# Minibinder mutations against MTH_862

The target is the uncharacterized protein MTH_862 from Methanothermobacter thermautotrophicus.

Target sequence: MEKLKEFRGIKEHLGVFREAVKDAERIGFAGVPGVCTPFAQLFAYAVRDKDNIFIPNTDFSKARKLEVTEYGVELGEISPGNVDVLVLLGGLSMPGIGSDIEDVKKLVEDALEEGGELMGLCYMDMFARAGWYELLDFDCVINADIDGYVLRG

Starting binder sequence: SDEEVERILDALHQFAVAFAFRLAEGIPTESLGRKIKEYAEKHAGKFGPPVRNALRELLGISLSTYEGAEKFWSVLIRIAILILKESD

The two are predicted to dock like this:
């Protein structure tokens, strides 16, 4: 994988994602329920003009719509359908809570339309650390590190 | 101002990511959660009712159980989304 762009802060983070999927109509976010769901909600909000779904782990049949409401972004009805972009969230690669790589490969085959893009969206180089760059044909990975900070009350 | 709101969002986002990693790894979240509550409460007056209502919910969540910590993480990101929505 080759680094093409750097960014800093939430506004740029959401912006690089929005640009990366600008031509997509339907986006699937696959992740560990609970742990990854809020990340999917945040990024789906950034691209709320598109048809977004959340896929719990690799269970494509259980995919649900991500819908903007007065309370933010909520999980809606079951909506398994092929996607222009499949976004794998980093938690899928975590030992103990993530998914087996063969199940992830099958999800890619089942969910991603021909000519669609496979993306990673993670923090702290999670996919690189798991060796997934060698196991999956990612078209793009958006990765962010956590910077140190000081709070004052 | 737009710069102050963006700074608050950046801080909440970094807090949220740190919290999510602790949640995922089974590491205690009480200390970090308390700091997040204090930061959010300090800035509550800068936002409208939808954000303030979500902040009130956040402050009331117990961090002594996994279910509480998971709910806290979810509400924290909802606050970020609501702030973005209010800025639109």
């Amino acid at each position: 994988m080759e680094k093409l762009k750097e960014f800093r802060g939430i506004k740029e983070h959401l912006g690089v994602f929005r640009e990366a999927v600008k031509d997509a109509e339907r986006i699937g976010f696959a992740g560990v329920p609970g742990v990854c769901t809020p990340f999917a909600q945040l990024f789906a909000y950034a691209v709320r003009d598109k048809d977004n779904i959340f896929i719990p782990n690799t269970d494509f049949s259980k995919a649900r719509k991500l819908e903007v409401t007065e309370y933010g972004v909520e999980l809606g009805e079951i909506s398994p359908g092929n996607v222009d972009v499949l976004v794998l969230l980093g938690g899928l690669s975590m030992p103990g809570i993530g998914s087996d790589i063969e199940d992830v490969k099958k999800l890619v085959e089942d969910a991603l339309e021909e000519g669609g893009e496979l993306m990673g969206l993670c923090y702290m180089d999670m996919f690189a650390r798991a060796g997934w760059y060698e196991l999956l044909d990612f078209d793009c990975v958006i990765n962010a590190d956590i910077d140190g900070y000081v709070l004052r009350g | 101002s737009d710069e102050e709101v963006e700074r608050i969002l950046d801080a909440l986002h970094q807090f949220a990511v740190a919290f999510a990693f602790r949640l995922a790894e089974g590491i205690p979240t009480e200390s970090l959660g308390r700091k997040i509550k204090e930061y959010a409460e300090k800035h509550a007056g800068k936002f409208g009712p939808p954000v303030r209502n979500a902040l009130r919910e956040l402050l009331g969540i117990s961090l002594s159980t996994y279910e509480g910590a998971e709910k806290f993480w979810s509400v924290l990101i909802r606050i970020a989304i609501l702030i973005l929505k209010e800025s639109d």

All structures and binding outcomes here come from a predictive model, and none has been measured.

## Helix 1 and the target's C-terminal segment

Problem 1. In the starting binder, Ala11 has no steady target contact and Gln14 rests against target Tyr149. What does A11Q/Q14K do?

Solution. Predicted binding is about the same, so the starting design remains the current lead. Gln11 only grazes the target. Lys14 reaches target Ile146 and hydrogen-bonds to Tyr149, but binder Phe15 trades Tyr149 and Leu151 for Val150. Gains and losses may cancel.

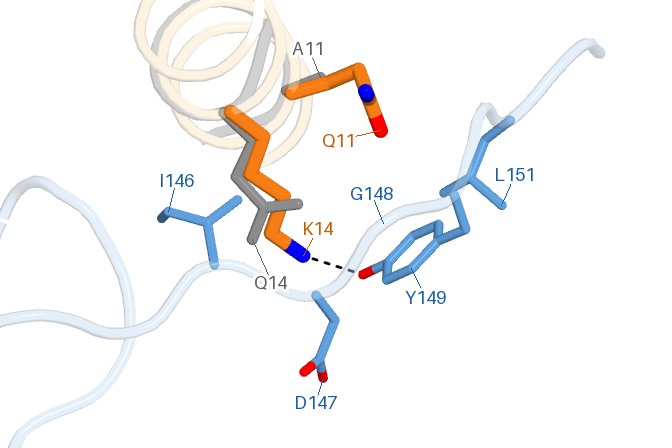
Q14K and A11Q, with old side chains gray, new ones orange, and target residues including Ile146, Tyr149 and Leu151 blue. Dashes in these pictures mark polar contacts in a single prediction; a bond that most other predictions lack is treated as absent in the text.

Problem 2. Binder Phe15 touches target Tyr149 and Leu151, while Phe21 lies against target Tyr123, Met124, Met126 and Ile146. How does F15V/F21L fare?

Solution. It comes out level in the prediction and is not kept. Both smaller side chains merely brush the target, suggesting that neither aromatic ring is essential.

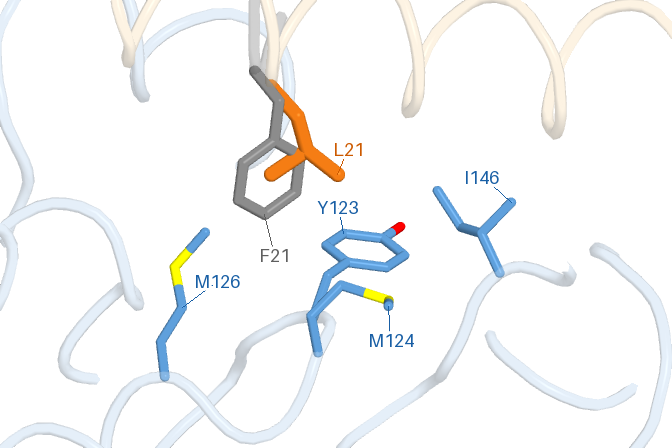
F21L beside target Tyr123, Met124, Met126 and Ile146.

Problem 3. F21I/E70L replaces the same Phe21 along with binder Glu70, which meets target Gly34 from helix 4. What follows?

Solution. The model sees little difference, and the current lead stays. Ile21 skims target Met124, Met126 and Ile146, while Leu70 keeps the Gly34 contact, which apparently needs no charge.

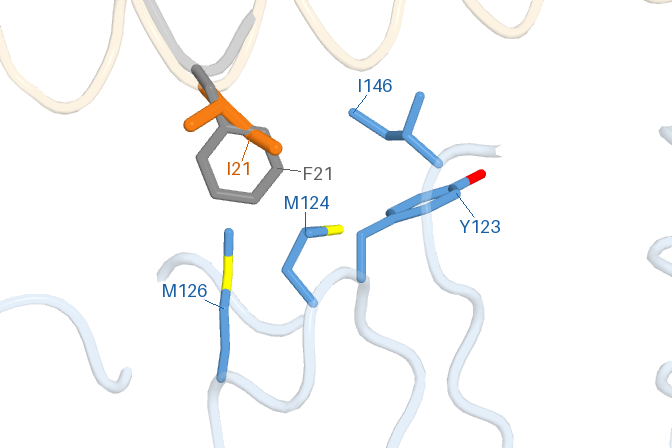
F21I with target Tyr123, Met124, Met126 and Ile146.

## The rim near target Lys11 and Leu151

Problem 4. Neither binder Lys35, on helix 2, nor Ser87, at the end of helix 4, touches the target steadily. What is the effect of K35E/S87Q?

Solution. The pair is predicted to strengthen binding, and this design becomes the current lead. Gln87 hydrogen-bonds to target Lys11, Glu35 makes no steady contact, and binder Trp73 gains packing against target Val35. Glutamine's longer reach may explain the gain, though neither mutation is tested alone.

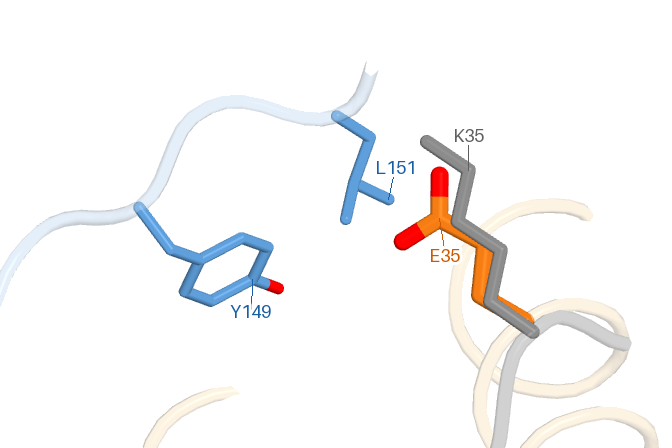
K35E with target Tyr149 and Leu151.

## The hydrophobic surface around target Phe39 and Tyr123

Problem 5. Binder Val17 sits among target Phe39, Tyr123 and Ile146, and Glu70 touches target Gly34. How does V17F/E70L compare with the current lead?

Solution. It is a poorer predicted binder and is set aside. Phe17 adds target Leu42 and Leu70 adds Val35, but binder His13 loses its packing and hydrogen bond with target Tyr123, meeting the target's own His13 instead. The large ring may crowd its neighbors. Since E70L also appears in the neutral design 3, suspicion falls on Phe17.

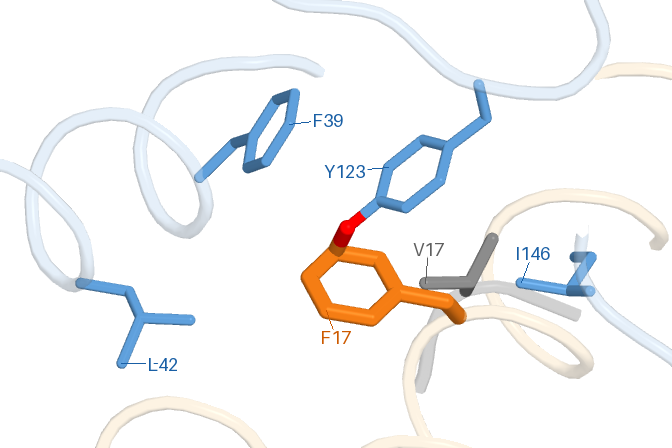
V17F among target Phe39, Leu42, Tyr123 and Ile146.

Problem 6. Binder Ala18 grazes target Ile146, and Arg56, on helix 3, has no steady target partner. Does A18E/R56Q change anything?

Solution. Predicted binding hardly moves, and neither mutation is kept. Glu18 only brushes target Ile146 and Gly148, and Gln56 finds no partner. Both positions seem peripheral.

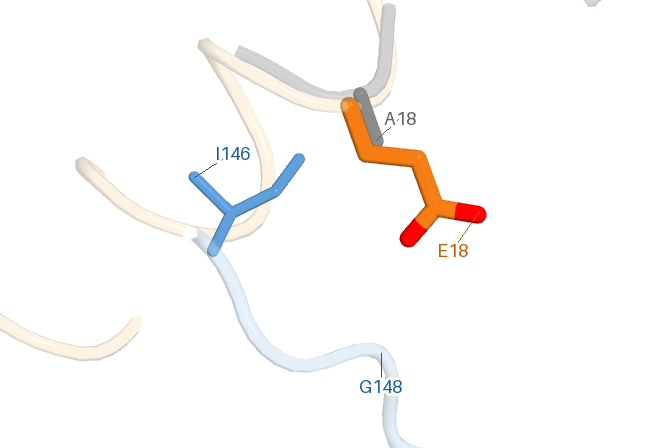
A18E near target Ile146 and Gly148.

Problem 7. Binder Ile77 rests on target Pro38, while Ala11 lacks a steady contact. What happens with A11Q/I77M?

Solution. The design comes out slightly ahead in the prediction and becomes the current lead. Met77 touches target Phe39 and Leu42 as well as Pro38, while Gln11 makes no lasting contact. Fuller hydrophobic packing may help, but a small gain from paired mutations does not show that methionine itself is needed.

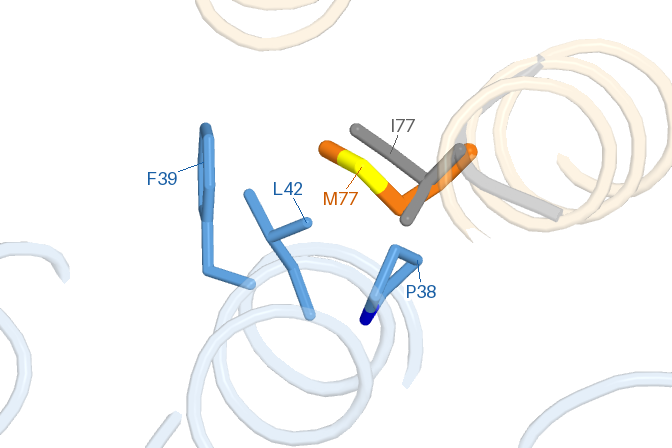
I77M against target Pro38, Phe39 and Leu42.

Problem 8. Binder His13 touches target Ile10 and Tyr123, hydrogen-bonding to the latter, and Glu25 skims target Met94. Where does H13W/E25V land?

Solution. By the model it is less likely to bind, so the current lead stands. Trp13 keeps the hydrogen bond and Ile10 but trades packing against Tyr123 for target Phe39 and Leu42, both of which binder Met77 loses. Val25 still only skims Met94. The bulky indole may compete with helix 4 for space, although E25V could contribute.

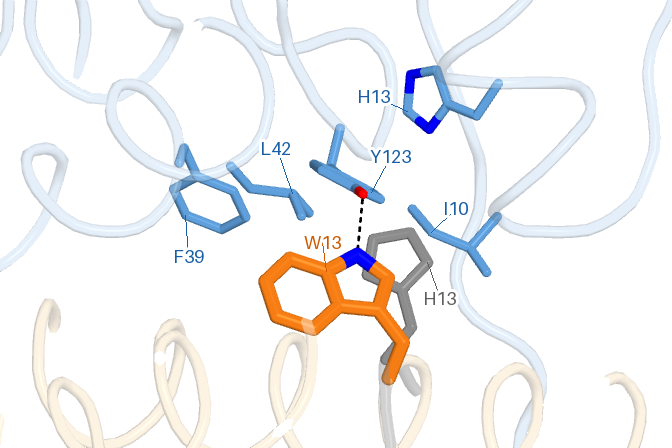
H13W with target Ile10, Phe39, Leu42 and Tyr123.

## The target's loops at Met124 and Val35

Problem 9. Binder Gln14 now touches target Ile146 and Asp147, and Phe21 meets target Tyr123, Met124 and Met126. What does Q14K/F21M do?

Solution. The prediction is essentially unchanged, and the pair is not carried forward. Lys14 just grazes Ile146, and Met21 retains only Met126. Position 21 again appears tolerant of other hydrophobic side chains.

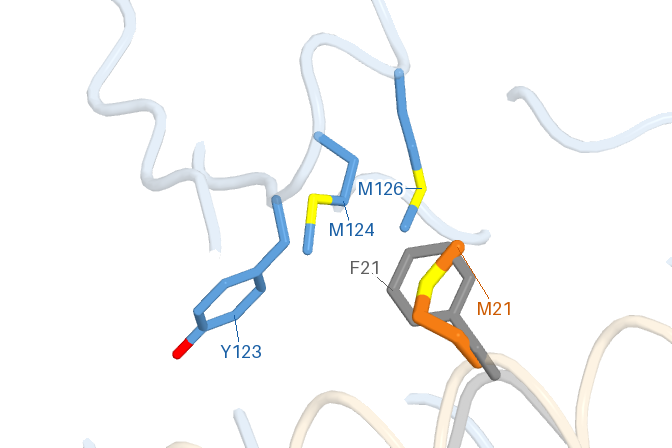
F21M beside target Tyr123, Met124 and Met126.

Problem 10. Binder Trp73 hydrogen-bonds to the backbone of target Gly34 and Val35 and lies against Pro38 and Phe39. Thr29, in a binder loop, has no steady target contact. How does T29V/W73L fare?

Solution. It is predicted to boost binding and takes over as the current lead. Leu73 gives up the hydrogen bonds and settles against Val35 and Pro38, while Val29 stays off the interface. On helix 1, binder Ala16, Leu23 and Glu25 gain packing with target Phe39, Val35 and Met94, respectively. The smaller leucine may let that helix seat more closely, though an effect of T29V cannot be excluded.

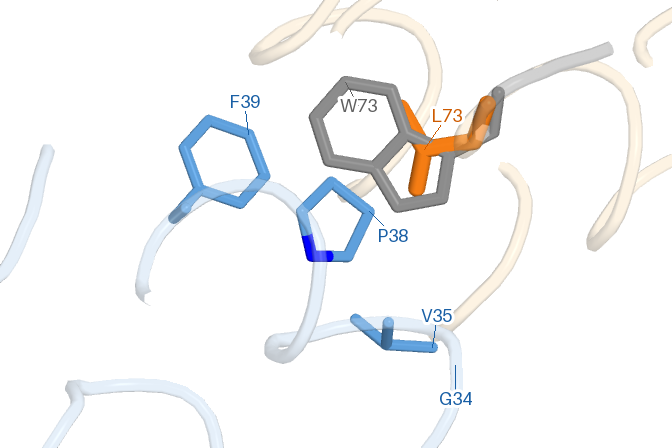
W73L beside target Gly34, Val35, Pro38 and Phe39.

## Helices 1 and 4 across target Phe39 and Leu42

Problem 11. Binder Ala16 and Val17 both touch target Phe39, and Val17 also meets Tyr123 and Ile146. What is the effect of A16M/V17F?

Solution. These mutations are predicted to weaken binding and are dropped. Met16 keeps Phe39, and Phe17 extends to target Met124 and Met126. Meanwhile, binder Phe21 loses Tyr123 and Met124, and Met77 loses Phe39. As in design 5, added bulk seems to displace neighbors, though V17F is not isolated in either.

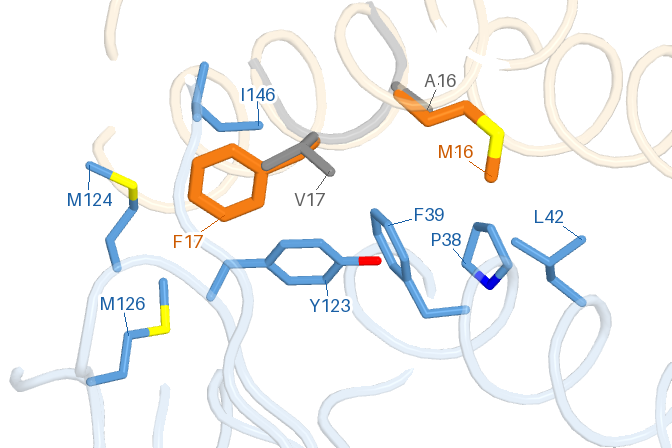
V17F and A16M with target residues including Phe39, Tyr123, Met124 and Ile146.

Problem 12. Binder Glu6 leans on target Lys11, and Met77 covers target Pro38, Phe39 and Leu42. How does E6D/M77I compare?

Solution. It roughly ties with the current lead in the prediction and is not adopted. Asp6 forms a salt bridge with Lys11, and Ile77 now reaches the same residues as methionine. Either hydrophobic side chain seems to suit this setting, and the new charge pair brings no evident net gain.

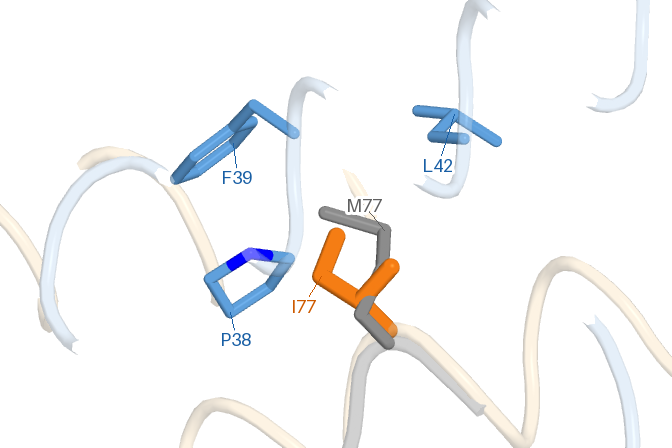
M77I against target Pro38, Phe39 and Leu42.

Problem 13. E6D/H13L alters binder Glu6, beside target Lys11, and binder His13, which touches target Ile10 and hydrogen-bonds to Tyr123. What follows?

Solution. Predicted binding holds about steady, leaving the current lead in place. Asp6 again pairs with Lys11. Leu13 loses Tyr123 but contacts target Ile10 and Phe39. Hydrophobic packing, or the salt bridge, may make up for the missing hydrogen bond.

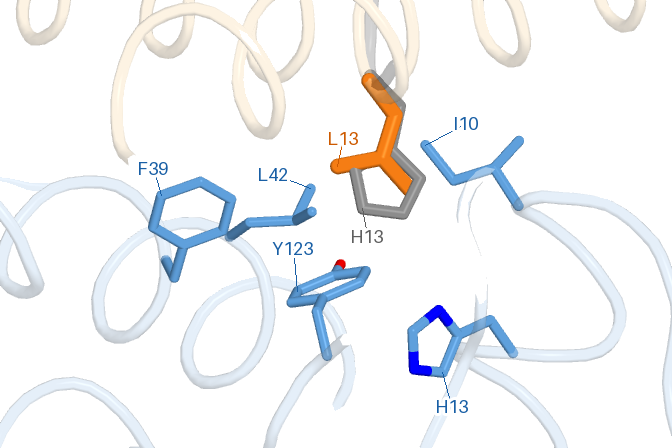
H13L with target Ile10, Phe39, Leu42 and Tyr123.

Problem 14. Binder Glu35 now brushes target Val150 and Leu151, while Met77 lies against target Pro38, Phe39 and Leu42. What does restoring the starting residues with E35K/M77I do?

Solution. The design is about as likely to bind, by the model, and is not kept. Lys35 touches target Leu151 and Arg152, hydrogen-bonding to the latter's backbone, and Ile77 keeps methionine's partners. This suggests, without proving, that the gain in design 4 owes more to Gln87 than to Glu35.

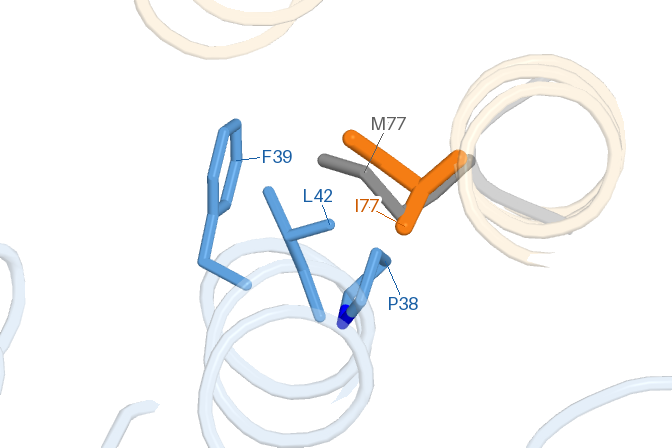
M77I beside target Pro38, Phe39 and Leu42.

## The whole interface

The best overall is design 10, which carries A11Q/T29V/K35E/W73L/I77M/S87Q. It is a far better predicted binder than the start, and the model is confident in its interface.

Final binder sequence: SDEEVERILDQLHQFAVAFAFRLAEGIPVESLGREIKEYAEKHAGKFGPPVRNALRELLGISLSTYEGAEKFLSVLMRIAILILKEQD

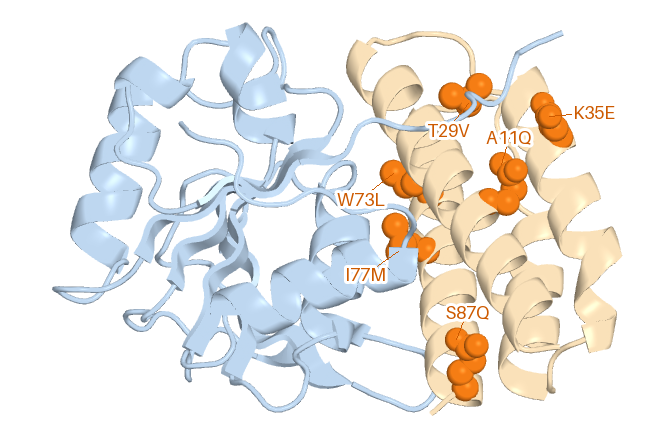
The final complex, with the target pale blue, the binder pale orange, and side chains that differ from the start as orange spheres.

The predictions favor a largely hydrophobic face formed by binder helices 1 and 4. On helix 1, small Ala16, Val17 and Ala20 cover target Phe39. Position 13 accepts histidine or leucine, and position 21 accepts phenylalanine, leucine, isoleucine or methionine. On helix 4, the favored designs have leucine at 73 and methionine or isoleucine at 77, around target Pro38. Binder Ile81, never varied, sits against target Leu42 and Tyr45.

At the rim, the predictions favor polar partners: glutamine at binder position 87 and either acidic residue at 6, both facing target Lys11. Binder Asp10 hydrogen-bonds to the backbone of target Ile10, and Asp88 pairs with target Arg48, though neither is tested.

The main thing to avoid appears to be bulk near target Phe39. Designs carrying Trp13 or Phe17 come out behind in the prediction, while the one replacing Trp73 comes out ahead. Because the mutations come in pairs this remains an inference, but the model seems to prefer side chains modest enough to let both helices reach the target together.